An asparagine near the end of a helix marks this site on the target, a PTS EIIB type-4 domain-containing protein from the Terrabacteria group. The starting nanobody hydrogen-bonds to it from both its framework and CDR2.

Target sequence: MIIQIRVDDRLIHGQIAVVWSKHFATNHLVVANDQAAKNEVQQMTLKMATPNGVKVLIRSVDDAIKVFNNPKSETVKMFVLTNSIQDALKIATNCKVESINVANVGRFEAASEKKQLNADVGCTPKELEALKEIAKLDMETIHWVIPTNPKISVKKLLENN

Starting nanobody: QVQLQESGGGLVQPGGSLRLSCAASGFTISEYPMTWVRQAPGEGREWVSSIGLTSGWTYYADSVKGRFTIARDNVKNTLYLLMDSLKSDDTAVYYCARKPKSPRGEASWGQGTQVTVSS

Folding the sequences together gives this model.
Amino acid sequence: MIIQIRVDDRLIHGQIAVVWSKHFATNHLVVANDQAAKNEVQQMTLKMATPNGVKVLIRSVDDAIKVFNNPKSETVKMFVLTNSIQDALKIATNCKVESINVANVGRFEAASEKKQLNADVGCTPKELEALKEIAKLDMETIHWVIPTNPKISVKKLLENN
Amino acid sequence: QVQLQESGGGLVQPGGSLRLSCAASGFTISEYPMTWVRQAPGEGREWVSSIGLTSGWTYYADSVKGRFTIARDNVKNTLYLLMDSLKSDDTAVYYCARKPKSPRGEASWGQGTQVTVSS
Repeated sequence: MIIQIRVDDRLIHGQIAVVWSKHFATNHLVVANDQAAKNEVQQMTLKMATPNGVKVLIRSVDDAIKVFNNPKSETVKMFVLTNSIQDALKIATNCKVESINVANVGRFEAASEKKQLNADVGCTPKELEALKEIAKLDMETIHWVIPTNPKISVKKLLENN
Repeated sequence: QVQLQESGGGLVQPGGSLRLSCAASGFTISEYPMTWVRQAPGEGREWVSSIGLTSGWTYYADSVKGRFTIARDNVKNTLYLLMDSLKSDDTAVYYCARKPKSPRGEASWGQGTQVTVSS
């Protein structure tokens, strides 16, 4: 069971990994990212950023989808991390997902074609199209950086821009 | 009653082409993500292709990219899988599926259509 897909430029990092693993009461993190799946140095860095007692699985997006659709995964609470709005859309289109959280994207990239929706979310035209498609899905779609911040629906985020 | 009926399978030579159809009734296919999955003899189910609510959002397994095309005809309420450059590895029963409206719902599946690629 995918409790949430979080879109975050940094995938797994310090305080965020600890905060969200505790918030969802899960010990299963999955990084769904094609680049991370083939980069051993990045995999080591992500595993070192993972809290003690939490299992991390790092897979390509397609291999992650196979894991999520395995019947044995239905009883396992999984927190899924990706750095791509398009990859989050792909997973949610092909898997049962409880929630999509577009938390942080575009903060660390300079791009002339990005539209900044708020301080934490900047989208290229193609990312904006994917975000609009996410807003049409029949599940919770939110922008929620840390649990103490307000949840903002993706629909509301899009309407304000 | 939700129903999905696959057709268009058959025997084809390597390099050949087929078009699979999935006729939907009891729901409107443009309101749901739709998926093709296949199962070869003695194997688990393998995801093949999916289409979102907008036709520009299509997805393919690496094993079929560039050879297969997923499409939806909203007038006929029918999902298609256009298969070109078929290989023996494509031999399987092909199922179409409707993704559920909510994460707690169940997918709806068709009965499948056999595709056999042999010389």

Every structure and outcome here is computed, so each verdict reflects a modelled interface rather than an experiment. Numbering is sequential along each chain, not an antibody scheme. Mutations are always in the binder, and each variant is compared with its parent, the best design so far.

## Variant 1

Problem: Lys99 in CDR3 hydrogen-bonds to the backbone of target Ala92 and Cys95 and rests against Thr93. What does Lys99Phe do?

Solution: It is predicted to be very harmful, leaving no reliable pose. Backbone carbonyls at a helix end suit lysine's positive tip, which a phenyl ring probably cannot replace.

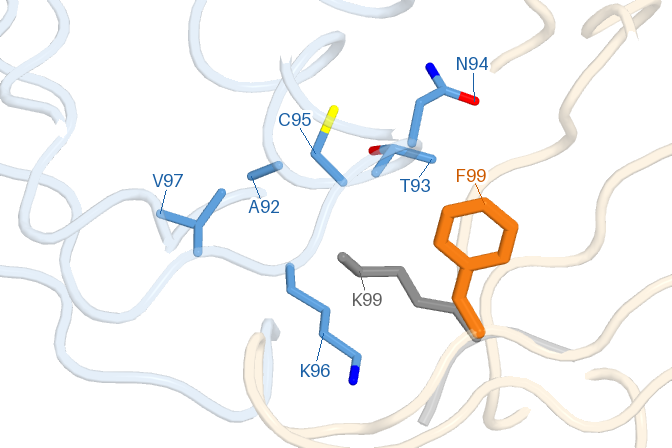
Lys99Phe overlaid on the parent's pose near target Ala92 and Cys95, with the old side chain gray, the new orange and target residues blue. Only one of the repeated predictions is pictured each time, with dashes for its possible hydrogen bonds; the description keeps to bonds found in a majority of the models.

## Variant 2

Problem: In CDR2, Leu53 and Thr54 hydrogen-bond to target Glu133, and the leucine touches target Lys136. CDR3's Pro100 grazes target Lys96. How do Leu53Ile, Thr54Phe and Pro100Glu fare?

Solution: Together they are predicted to be very harmful, and the binder's placement becomes uncertain. Losing the hydroxyl or reshaping either loop could contribute.

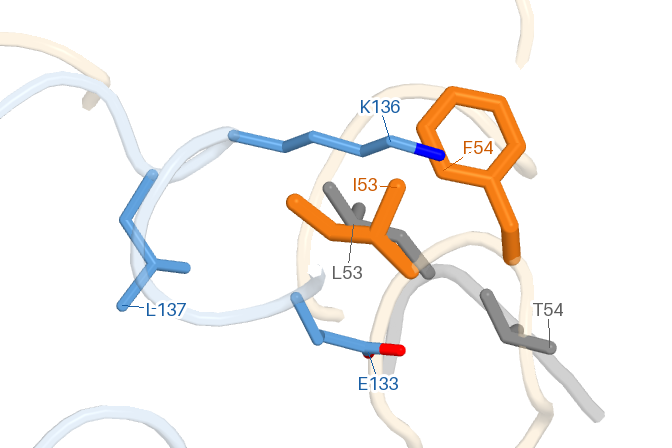
Leu53Ile and Thr54Phe beside target Glu133 and Lys136.

## Variant 3

Problem: Trp57 in CDR2 lies across target Gln86, Leu89, Lys126, Glu129, Ala130 and Glu133. What follows from Trp57Ile?

Solution: The mutation is predicted to be severely harmful, with no dependable pose. Isoleucine is hydrophobic but probably too small to span these helices.

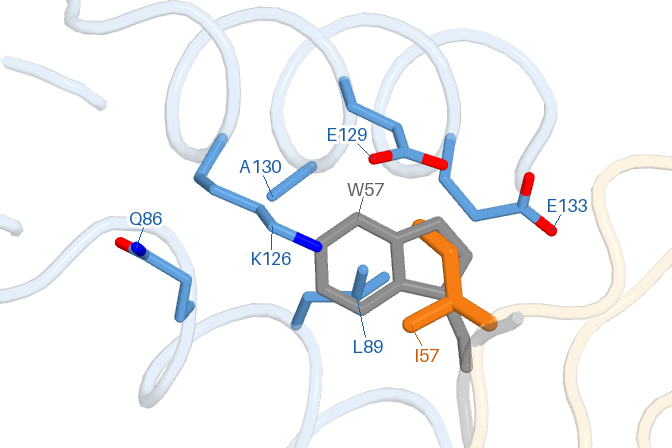
Trp57Ile near target Leu89, Ala130 and Glu133.

## Variant 4

Problem: What happens when Trp57Tyr offers that same helical surface a different aromatic ring?

Solution: It is predicted to be harmful, though less so than isoleucine. The pose is uncertain, but a flat ring plausibly preserves some of tryptophan's packing.

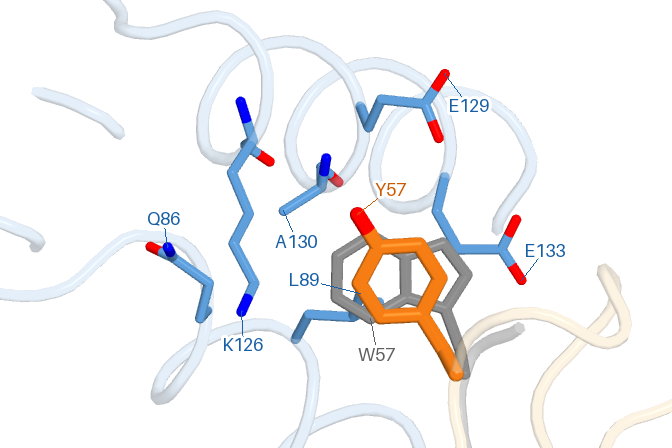
Trp57Tyr near target Leu89, Ala130 and Glu133.

## Variant 5

Problem: Pro33 in CDR1 brushes target Thr93, binder Thr54 bonds to target Glu133, and Ser102 in CDR3 skims target Asp138. What do Pro33Gln, Thr54Asp and Ser102Arg do?

Solution: The set is predicted to be very harmful, and no clear pose emerges. Aspartate might repel target Glu133, although its effect is not isolated.

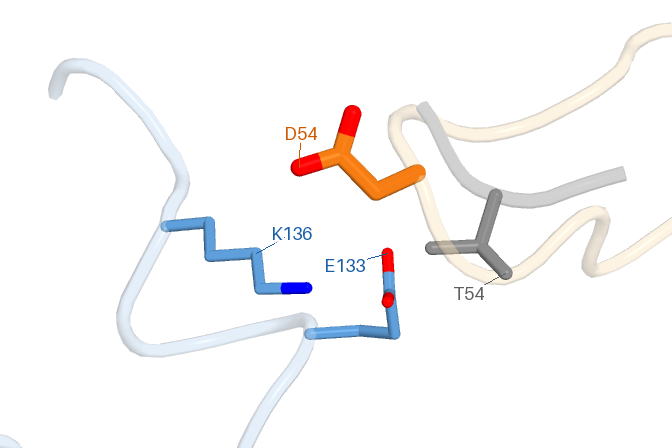
Thr54Asp beside target Glu133 and Lys136.

## Variant 6

Problem: Leu53Tyr, Trp57Arg and Ser102Asn alter contacts with target Lys136, the helical surface and, marginally, Asp138. How does the variant compare?

Solution: The combination is predicted to be strongly harmful. With no trustworthy pose to inspect, losing tryptophan is a likely cause, since replacing it alone already hurts.

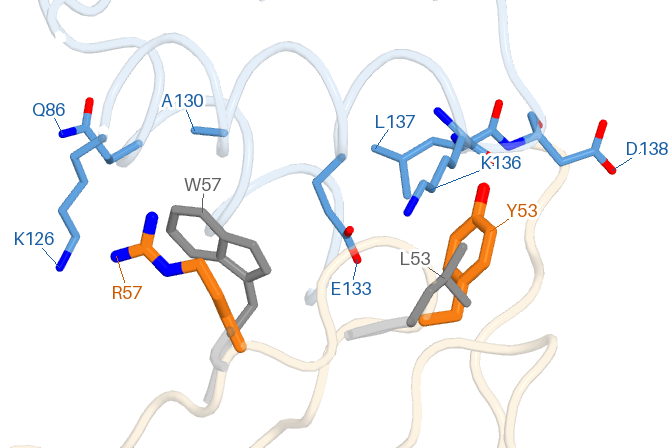
Trp57Arg and Leu53Tyr overlaid on the parent's pose near target Ala130, Glu133 and Lys136.

## Variant 7

Problem: Binder Lys99 reaches the backbone of target Ala92 and Cys95. What about Lys99Trp?

Solution: This is predicted to be very harmful, leaving the complex unresolved. Indole can donate a hydrogen bond, but presumably cannot match lysine's charge and flexible reach.

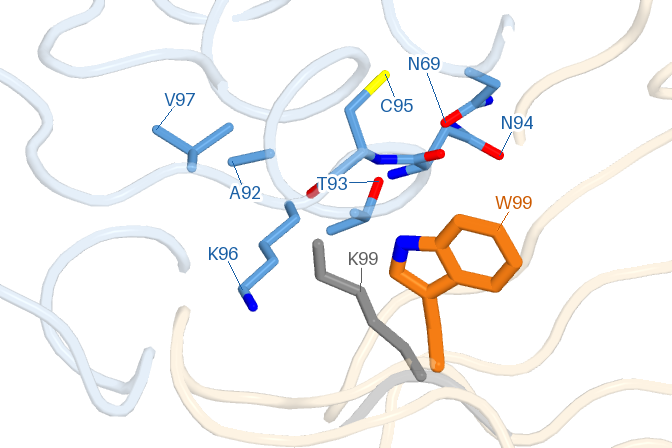
Lys99Trp near target Asn69, Ala92 and Cys95.

## Variant 8

Problem: Gly52 in CDR2 sits just within reach of target Thr93 and Glu133. What does Gly52Tyr do?

Solution: Adding the ring is predicted to be severely harmful, and the binder has no settled position. There may be too little room, or the loop may need glycine's flexibility.

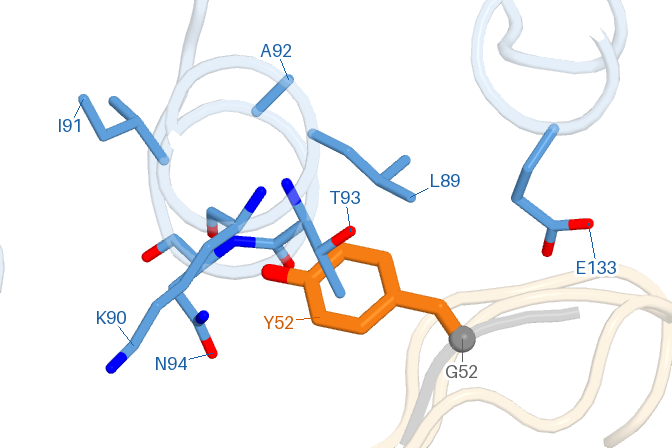
Gly52Tyr overlaid on the parent's pose near target Thr93 and Glu133.

## Variant 9

Problem: Binder Gly52 grazes the site, CDR2's Tyr59 leans on target Lys90 and Thr93, and CDR3's Gly105 bonds through its backbone to target Lys96. How do Gly52Tyr, Tyr59His and Gly105His fare?

Solution: They are predicted to be very harmful, without a reliable pose. Gly52Tyr alone could explain this, so little is learned about either histidine.

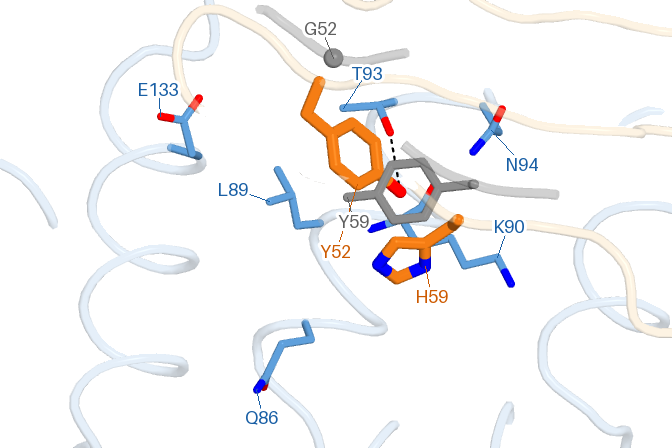
Gly52Tyr and Tyr59His near target Lys90, Thr93 and Glu133.

## Variant 10

Problem: Binder Trp57 covers the helices, while Lys101 and Ser102 lightly touch target Asp138. What comes of Trp57Lys, Lys101Asn and Ser102Phe?

Solution: These mutations are predicted to be strongly harmful, and the new contacts are uncertain. A slender lysine probably cannot replace the broad indole, though the other mutations may contribute.

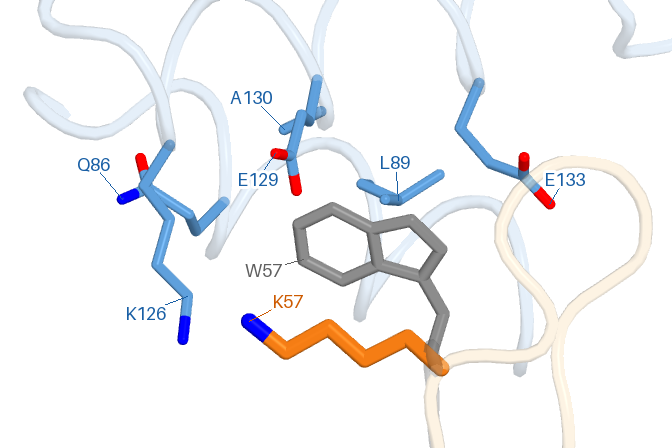
Trp57Lys overlaid on the parent's pose near target Leu89, Glu129 and Glu133.

## Variant 11

Problem: Besides bonding to the target backbone, binder Lys99 lies against target Thr93. What does Lys99Val do?

Solution: Valine is predicted to be very harmful, yielding no convincing pose. Short and nonpolar, it presumably forfeits both reach and hydrogen bonding.

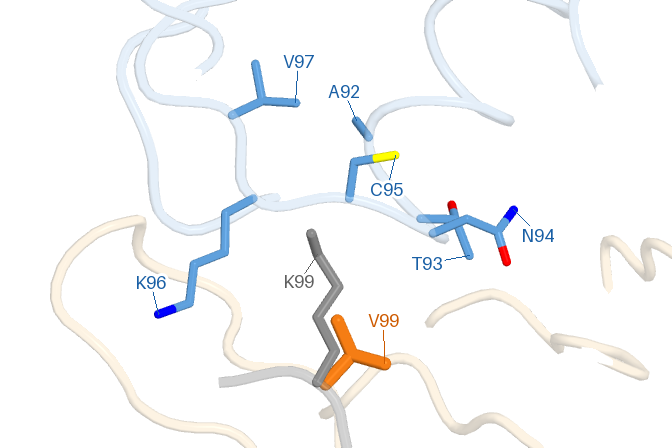
Lys99Val near target Ala92, Thr93 and Cys95.

## Variant 12

Problem: Binder Thr54 and Trp57 both meet target Glu133, and CDR3's Pro103 rests on target Val97 and Glu98. How do Thr54Lys, Trp57Tyr and Pro103Trp compare with the parent?

Solution: The trio is predicted to be severely harmful, with placement unclear. The loss exceeds that of Trp57Tyr alone, suggesting a further cost from one or both companions.

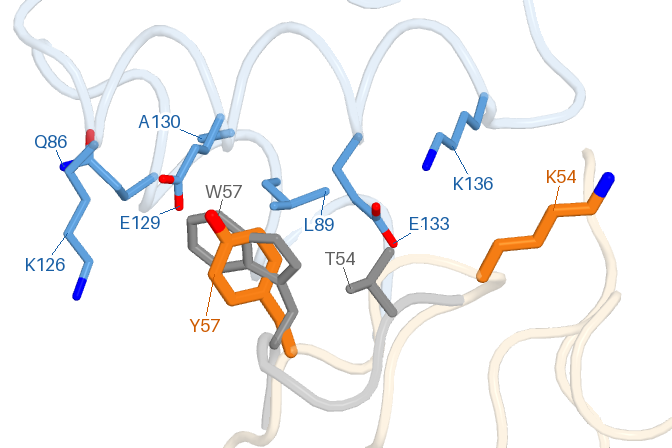
Trp57Tyr and Thr54Lys overlaid on the parent's pose near target Leu89, Glu133 and Lys136.

## Variant 13

Problem: Binder Thr54 and Gly105 hydrogen-bond to target Glu133 and Lys96 respectively, and binder Tyr59 touches target Lys90 and Thr93. What do Thr54Tyr, Tyr59Trp and Gly105Trp do?

Solution: They are predicted to be harmless but bring no clear gain, so the parent stays. Binder Tyr54 trades the Glu133 bonds for packing against target Lys136, and binder Trp59 extends to target Leu89. Binder Trp105 finds no steady partner. Elsewhere, binder Pro33 settles against target Thr93, while binder Lys99 loses that contact and its backbone bonds. New packing may offset the lost hydrogen bonds.

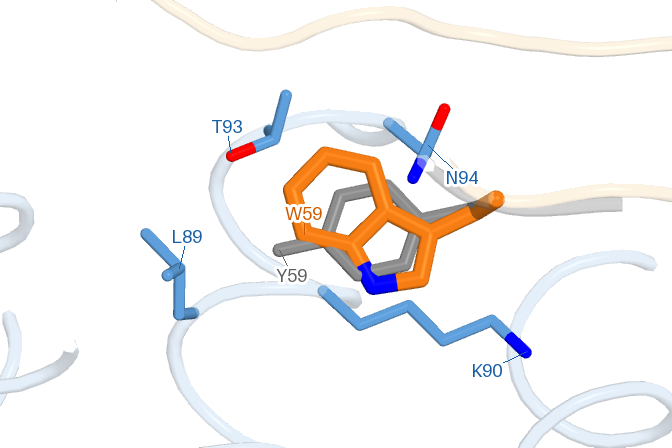
Tyr59Trp beside target Leu89, Lys90 and Thr93.

## Variant 14

Problem: In the parent, Lys99 still bonds to target Ala92 and Cys95. What is the effect of Lys99His?

Solution: Histidine is predicted to be very harmful, and the pose is unreliable. Although polar, it is shorter and mostly neutral, probably a poor match for these carbonyls.

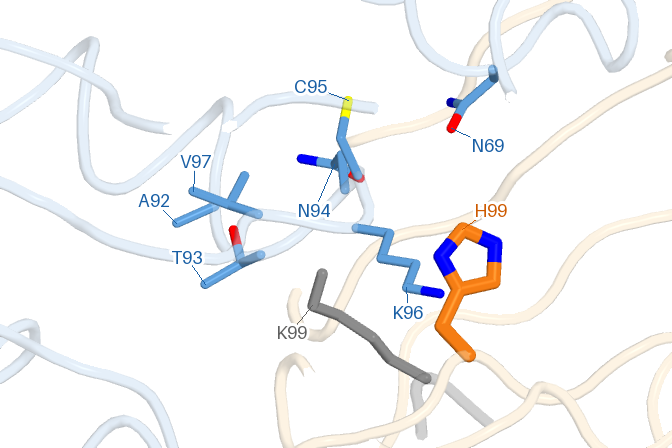
Lys99His near target Asn69, Ala92 and Cys95.

## Variant 15

Problem: Ala107 in CDR3 makes no lasting contact with the target. What does Ala107Trp do?

Solution: It is predicted to be very helpful, and this variant becomes the parent. The indole packs against target Asn94. Binder Thr54 also gains a hydrogen bond to target Lys136, and binder Pro100 now presses on target Lys96. The larger side chain probably fills unused space and steadies CDR3.

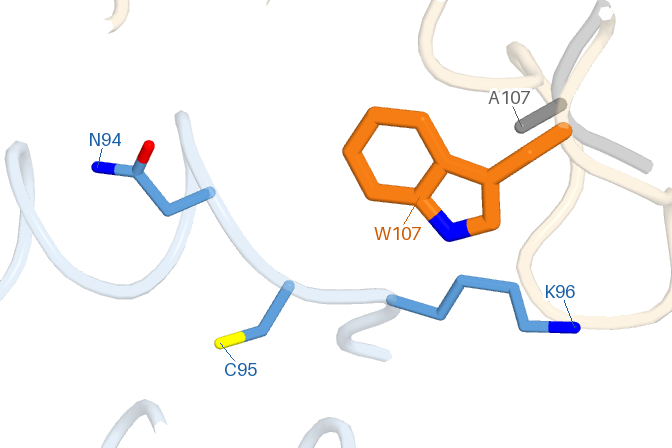
Ala107Trp beside target Asn94, Cys95 and Lys96.

## Variant 16

Problem: In the new parent, Lys99 bonds to target Ala92 and touches target Thr93 and Cys95. Binder Thr35 (CDR1) and Lys101 graze target Asn94 and Asp138 respectively. How do Thr35Ser, Lys99Leu and Lys101Arg fare?

Solution: Jointly they are predicted to be very harmful, leaving no credible pose. Lys99Leu is the likeliest cause, given the other replacements there, but is not tested alone.

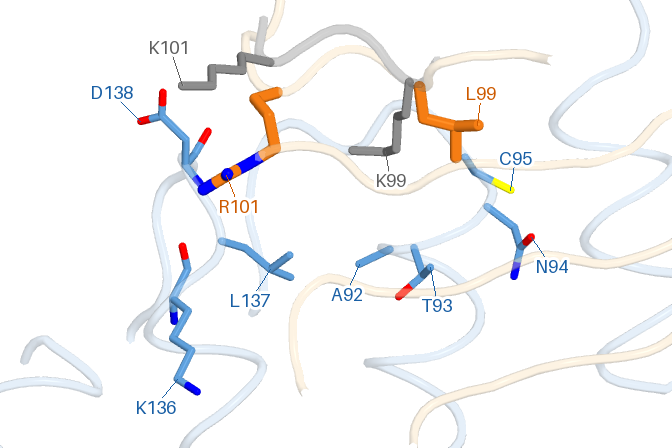
Lys99Leu and Lys101Arg overlaid on the parent's pose near target Ala92, Cys95 and Asp138.

## Variant 17

Problem: Binder Thr54 bonds to target Glu133 and Lys136, binder Gly105 bonds to target Lys96, and binder Trp107 rests on target Asn94. What do Thr54Ser, Gly105Lys and Trp107Phe do?

Solution: The combination is predicted to be helpful and is carried forward. Binder Ser54 keeps the hydroxyl and its bonds, and Lys105 keeps the backbone bond. Binder Phe107 and Pro103 now lie against target Lys96, while binder Glu106 nears the like-charged target Glu74. Better packing around that lysine may explain the gain, but no single mutation can be credited.

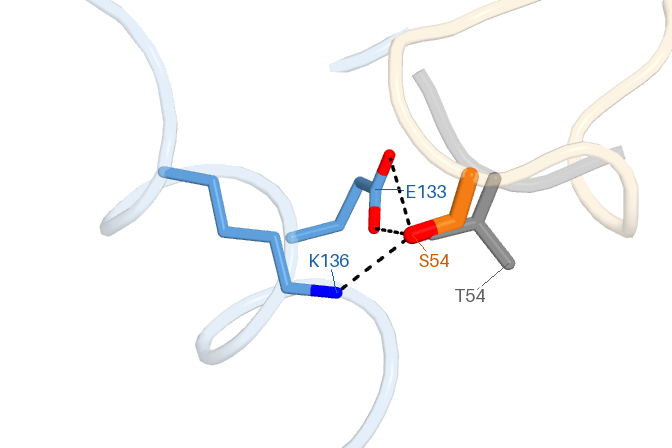
Thr54Ser beside target Glu133 and Lys136.

## What the target favors

The best design is variant 17, which differs from the start by Thr54Ser, Gly105Lys and Ala107Phe. Its interface is confidently modelled and predicted to be far better.

Final nanobody: QVQLQESGGGLVQPGGSLRLSCAASGFTISEYPMTWVRQAPGEGREWVSSIGLSSGWTYYADSVKGRFTIARDNVKNTLYLLMDSLKSDDTAVYYCARKPKSPRKEFSWGQGTQVTVSS

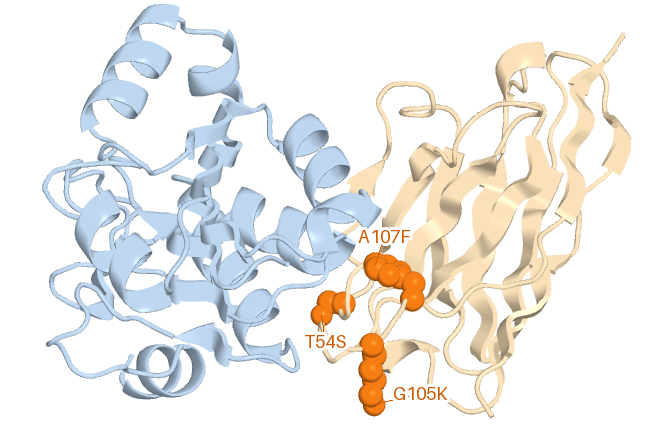
The final complex, with the target pale blue, the binder pale orange and side chains that differ from the start as orange spheres.

The predictions favor a binder with tryptophan at 57 to span the target helices and lysine at 99 to reach the backbone of target Ala92. Binder Trp47 and Ser50 hydrogen-bond to target Asn94, and a large aromatic at 59 covers target Lys90 and Thr93. A small hydroxyl side chain at 54 suits target Glu133 and Lys136, although tyrosine is tolerated in one combination. An aromatic at 107 adds packing near target Asn94 or Lys96.

The predictions argue against replacing binder Trp57 or Lys99, and against a bulky ring at Gly52. Mutations seen only in harmful combinations remain individually unresolved.